Interviewer: This site puts greasy methionine and leucine side chains beside a run of acidic ones, so a binder must cover the first while accommodating the charge of the second. The target is phosphoenolpyruvate--glycerone phosphotransferase from Alicyclobacillus, possibly a single domain of it.

Its sequence is: MANISLLIVSHSRDLGAGLVTLLGQLAGPEVDLRHAAGLGDNIGTDATFIMKQLTHCPRDNEILIFFDLGSALMNTQMALELIDEDVQSRTHIVDAPLVEGAIAAAVSARAGMPVEQIMQHAREAKWMEKITREA

The starting binder, a 90-residue minibinder, is: SRAERKAAVRRLAERRFAGDPEKLNPLLSAMAALKYNAQREPGGVSPEEFARRAVALARRLDRDEREVLLAFLYARYGPEVAEEVRRRAQ

A model of the two together, with the target as the first chain:
């Protein structure tokens, strides 16, 4: 129902781009996939790059942000404090593990779930065990 | 309103830096650090310690950067904090 943008904010350009590539294999063609990763060619985050990428998301899309480390969150929050209200009101920072949360969001968005359910599935990735314990 | 004050910060930043994101990013990163490092400290920081940090940042900034910082402080923390920092950073 809702059109979805997934925005990956990471200190590493290569990590962000690689995650977007991975998500592209999982999300439907209708899901908008972007990153705002790196500080130019260096490790870091760039609040102006985050703002730019947010404004490029389709106007009807809900925007879900996934991030890797604490200063990525800080720069993302600063970008959101300063961006136009029409973008801010449809943007959500998702408190989820970067990779597992973004994957859950991509799969849920492909399935056409409402945005609130997509975010809930992504947040639930916090509790996912990757290693099955032997009884 | 908070939305109007936030828009004013953005417009001022755009005017002062002519839309040059590479000039603006170091300022925004410093402002983010000021706000979020204070929030992350166990027990938080006192209002006076926050003000000292804000004054220290303001003193390192040129006039245009300082005006953006002061507009942000006004929008986020109110006119008393912004005016105190302006006065002490002169």

What kind of evidence is there?

Designer: Every structure and binding outcome here is computed, and none is measured. Each round is compared with the working design, the best so far. Changes are always in the binder, and the residues they contact are the target's.

Interviewer: L24, in the binder's second helix, rests against the target's T48. L24I: keep or toss?

Designer: Toss; predicted binding worsens. The variant has no reliable docked position. Isoleucine branches close to the backbone, which may suit this helix poorly.

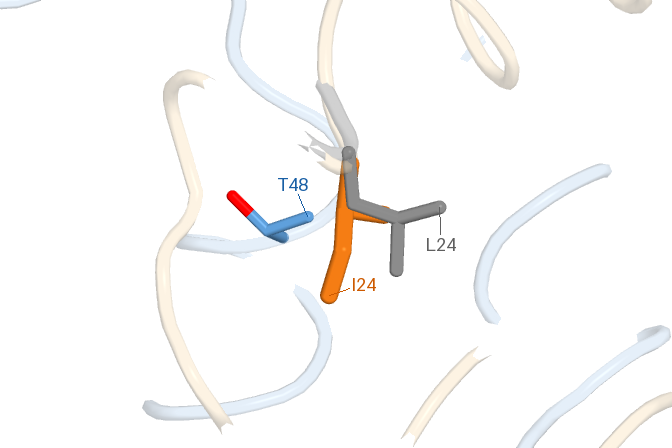
L24I near T48, overlaid on the earlier design's pose, with the old side chain gray, the new one orange and target residues blue. Dashes in these pictures mark polar contacts in a single prediction; the text follows the consensus of the predictions, so the two can differ.

Interviewer: P21, in the same helix, only grazes T48. Would P21S be preferred over the working design?

Designer: No; neither is predicted to bind better. Serine also just grazes T48, so the position seems peripheral. Proline stays.

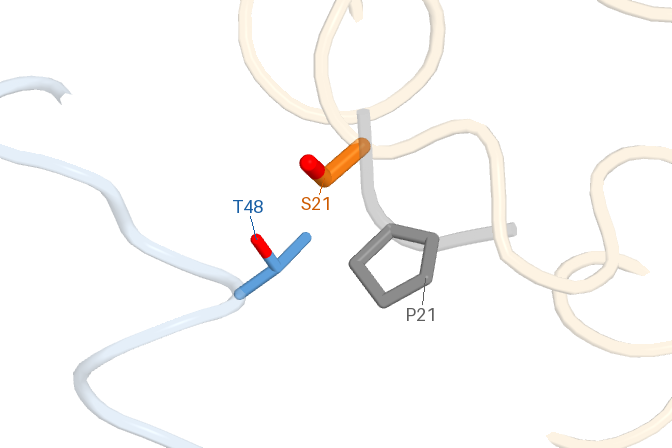
P21S beside the target's T48.

Interviewer: K35, further along helix 2, forms a salt bridge with E81. Is binding impaired by K35I?

Designer: Not at all; it's predicted to be enhanced, and K35I joins the working design. I35 has no lasting target contact, but the binder's K6 switches its salt bridge from E85 to E81, and its F72 gains packing against E81 and L82. The benefit may come from these neighbors settling differently.

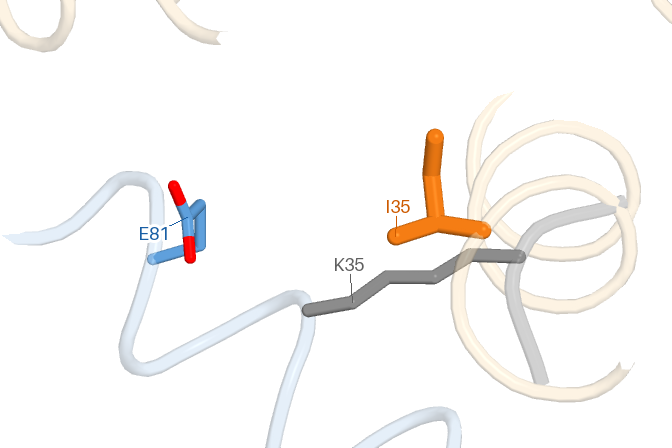
K35I with the target's E81.

Interviewer: M31, in helix 2, lies against M78. Does M31F improve binding, or is it a liability?

Designer: It's a predicted liability, and no convincing complex emerges. A rigid ring may not fit where flexible methionine does.

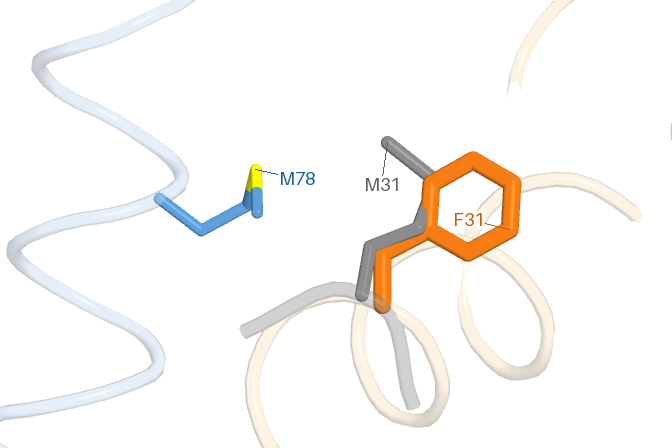
M31F with the target's M78.

Interviewer: Now M31V comes with N37D, whose asparagine in helix 2 brushes M74. Does the pair enhance binding?

Designer: No, it reduces predicted binding, again leaving the placement uncertain. Valine may fall short of M78, or aspartate may be unwelcome near an acidic surface. The two can't be separated here.

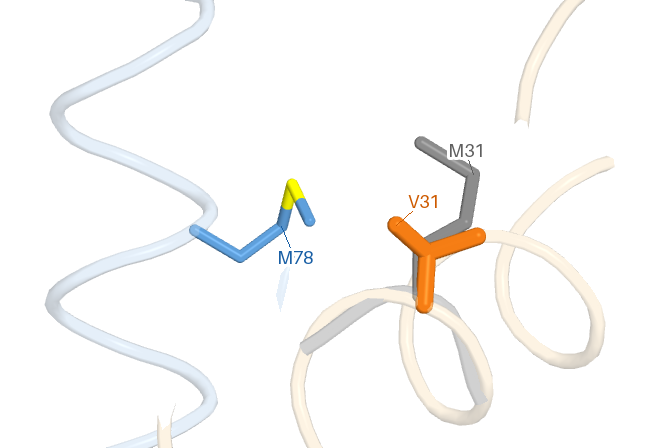
M31V with the target's M78.

Interviewer: A3, in helix 1, hardly reaches E85, and P26, in helix 2, has no regular target contact. Which direction does affinity move with A3E and P26R?

Designer: Sharply upward, in the prediction, and both are carried forward. E3 packs against E85 and hydrogen-bonds to its backbone, despite the like charges of D84 and E85 nearby. R26 stays off the target. The binder's K6 leaves E81 and bonds to the I83 backbone, its Y36 gains L73, and its L24 loosens from T48. The new backbone bonds may help, as may removing a helical proline, but neither change can claim the credit alone.

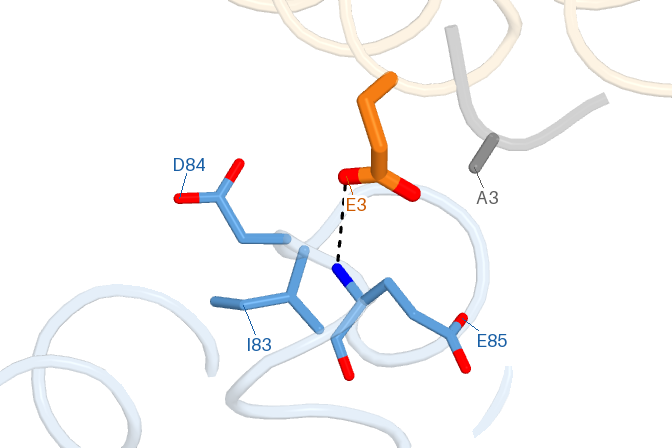
A3E beside the target's I83, D84 and E85.

Interviewer: K6, in helix 1, now packs against L82 as well as bonding to the I83 backbone. K6N: keep or toss?

Designer: Toss; modelled binding worsens. Asparagine bonds to the E81 backbone instead, losing lysine's contacts. It probably lacks the reach, and it gives up a positive charge beside an acidic stretch.

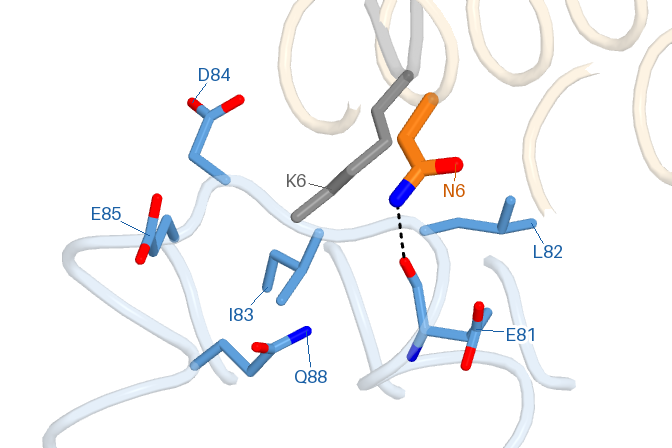
K6N with target residues E81 through E85 and Q88.

Interviewer: E3 holds E85, while N25, in helix 2, leans on L39. Would E3K with N25Y be preferred?

Designer: No, the working design is expected to bind better. K3 loses E85 and merely skims D84. Y25 packs against L39 and D46, but the binder's L28 comes off A47. Either change could be responsible, though an opposite charge evidently doesn't guarantee a salt bridge.

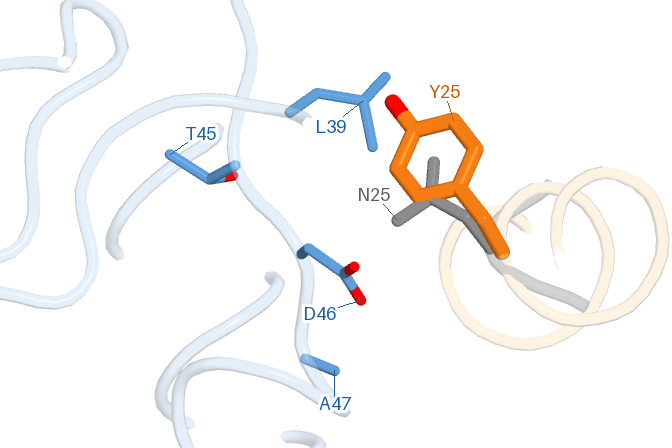
N25Y with the target's L39, T45, D46 and A47.

Interviewer: Back to K6, with its hold on L82 and I83. Is binding impaired by K6A?

Designer: Yes, the prediction has it impaired. Alanine still touches L82 but can't make the bond to I83, and the binder's E3 loses its packing and backbone bond with E85. Lysine may help anchor this whole end of the helix.

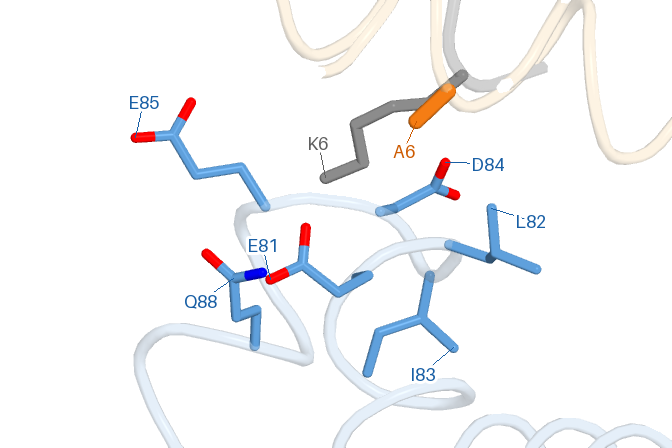
K6A with target residues E81 through E85 and Q88.

Interviewer: M31 still meets M78. Does M31I improve binding, or is it a liability?

Designer: A liability, as modelled. Isoleucine retains the M78 contact, while the binder's R10 gains M51 and its Y36 gains Q77, so the contacts don't explain the drop. Given phenylalanine and valine too, I infer a preference for an unbranched, flexible chain.

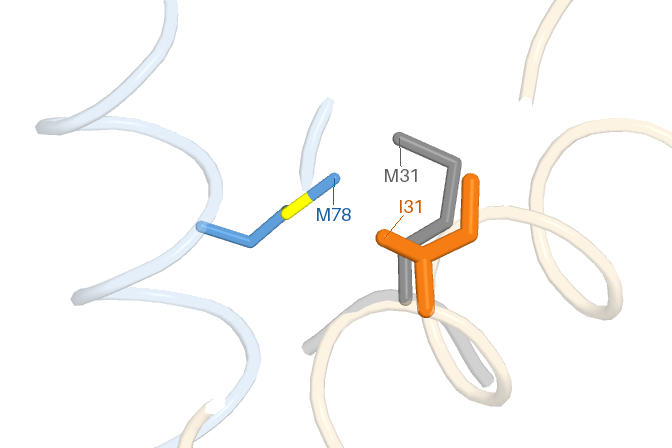
M31I with the target's M78.

Interviewer: L24 is now only just in touch with T48. Does L24R enhance binding?

Designer: No, it lowers computed binding. Arginine both packs against T48 and hydrogen-bonds to it, while the binder's F72 loses its packing with E81. The new bond may not repay the cost of pulling a charged group out of water.

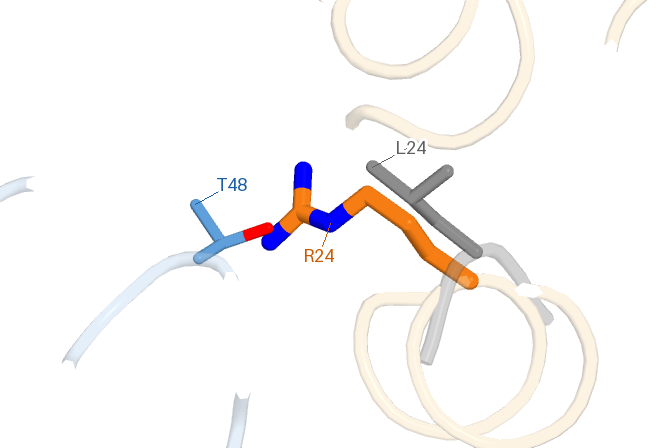
L24R with the target's T48.

Interviewer: Starting from that same glancing contact with T48, which way does affinity move with L24N?

Designer: Steeply downward, by prediction, even though asparagine also hydrogen-bonds to T48. Isoleucine, arginine and asparagine all trail leucine, so its particular shape and its comfort in a helix may matter more than a bond here.

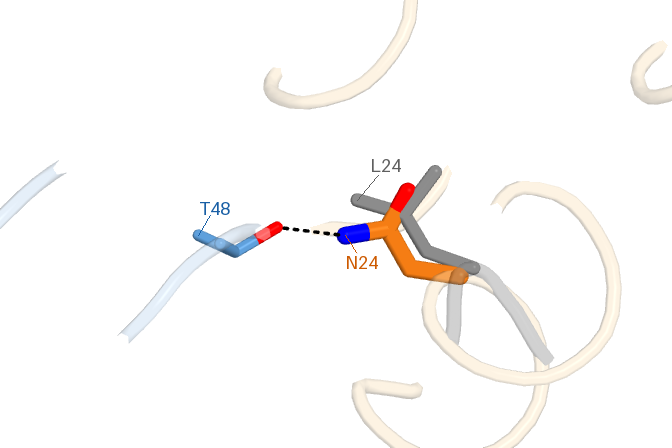
L24N with the target's T48.

Interviewer: L28, in helix 2, sits against A47. R76, in helix 4, packs against E81 and forms a salt bridge with it. L28E with R76E: keep or toss?

Designer: Toss; predicted binding worsens greatly, with no dependable docking. One change puts a charge against a nonpolar contact, and the other faces an acid with an acid. Both are plausible causes.

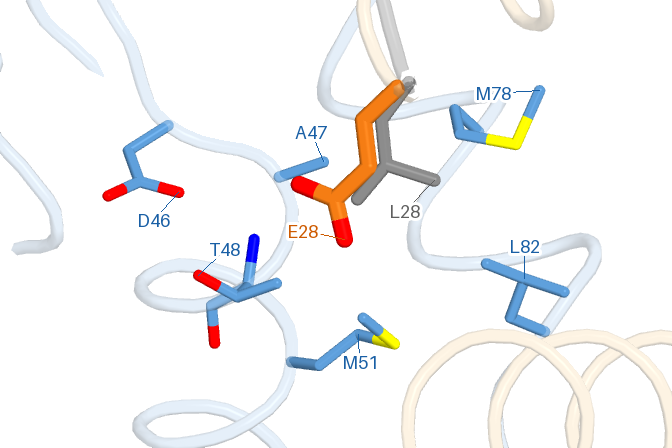
L28E overlaid on the earlier design's pose, with the target's D46, A47, T48, M51, M78 and L82.

Interviewer: E3 still lies against E85 and bonds to its backbone, amid like charges. Would E3R be preferred?

Designer: No, the working design binds better in the model. Arginine packs against E85 but loses the backbone bond, and the binder's K6 loses its bond to I83. Since lysine also missed the E85 backbone, that bond's geometry may count for more than charge matching.

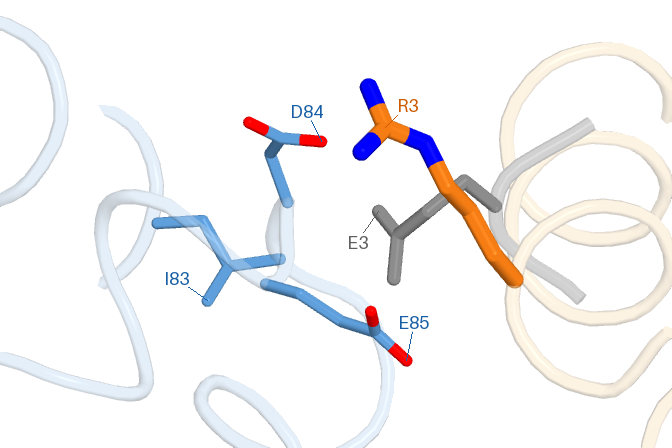
E3R beside the target's I83, D84 and E85.

Interviewer: Take L28 by itself, packed against A47. Is binding impaired by L28I?

Designer: Yes, heavily, according to the prediction. Isoleucine contacts M78 instead of A47, and the binder's L24 returns to T48. The two side chains have identical composition, so shape is the likely issue: leucine seems to reach A47 in a way its isomer can't.

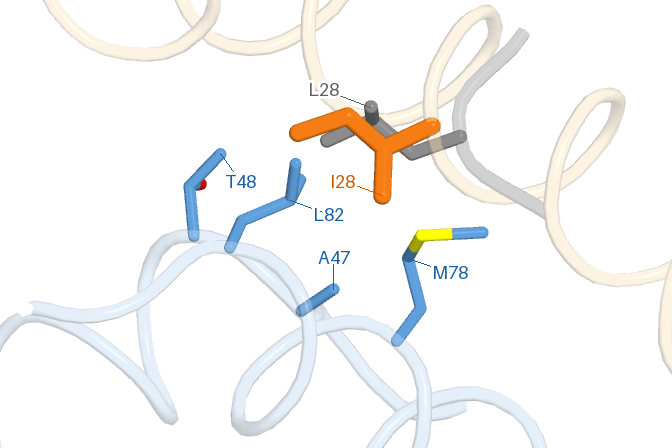
L28I with the target's A47, T48, M78 and L82.

Interviewer: R76 still has its packing and salt bridge with E81. Does R76K improve binding, or is it a liability?

Designer: It improves predicted binding and enters the working design. Lysine makes the same contacts with E81, so those don't account for the gain. Perhaps its smaller charged tip fits more easily.

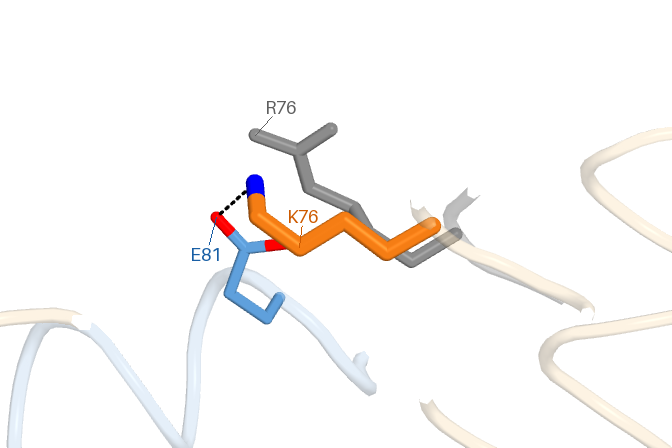
R76K with the target's E81.

Interviewer: F72, in helix 4, covers M78 and L82. Does F72G enhance binding?

Designer: No, it cuts expected binding severely. Glycine makes no stable target contact, and the binder's M31 loses M78 as well. Removing the ring probably leaves a hollow in the hydrophobic center, and glycine may also loosen the helix.

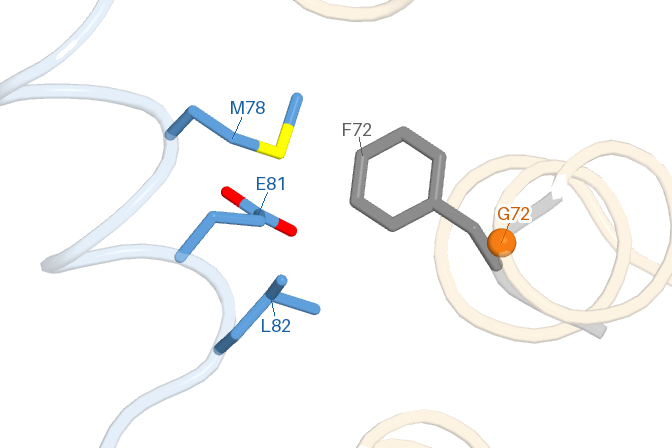
F72G with the target's M78, E81 and L82.

Interviewer: K6 engages L82 and the I83 backbone, and S29, in helix 2, hydrogen-bonds to N75. Where does affinity go with K6Y and S29A?

Designer: Downward, as computed. Tyrosine packs against E81 and L82 and bonds to E81, but the I83 bond disappears, as does the binder's E3 bond to E85. A29 barely reaches N75. Either change could be to blame, though every replacement for K6 has lost that I83 bond.

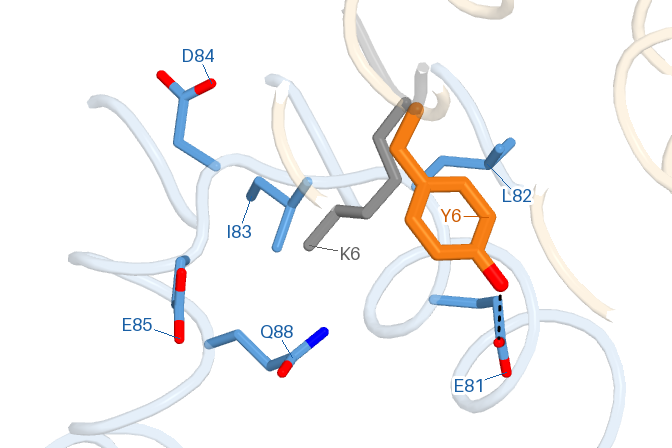
K6Y with target residues E81 through E85 and Q88.

Interviewer: Which design is best overall?

Designer: The one carrying A3E, P26R, K35I and R76K. Its predicted binding is far better than the starting binder's, and its interface is modelled with confidence.

Its sequence is: SREERKAAVRRLAERRFAGDPEKLNRLLSAMAALIYNAQREPGGVSPEEFARRAVALARRLDRDEREVLLAFLYAKYGPEVAEEVRRRAQ

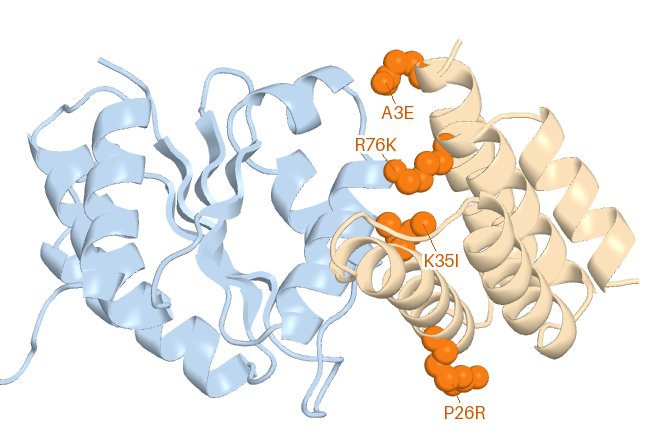
The final complex, with the target pale blue, the binder pale orange and the side chains that differ from the start as orange spheres.

Interviewer: So what does this target want from a binder?

Designer: The predictions favor a closely fitted hydrophobic center: the binder's F72 over M78 and L82, flexible M31 against M78, and leucines at 24 and 28 by T48 and A47. Its V9, A32 and Y36 extend the nonpolar cover, though they were never varied.

Along the acidic edge, they favor lysine at binder position 76 for E81, lysine at 6 for the I83 backbone, and glutamate at 3 for the E85 backbone, with the untested R10 pairing with D84. Position 35 does better with isoleucine than with a salt-bridging lysine.

They argue against isoleucine at 24, 28 or 31, a ring at 31, stripping the ring from 72, and polar replacements at 24. They also caution against choosing by charge alone, since a basic residue facing this acidic surface is not automatically an advantage.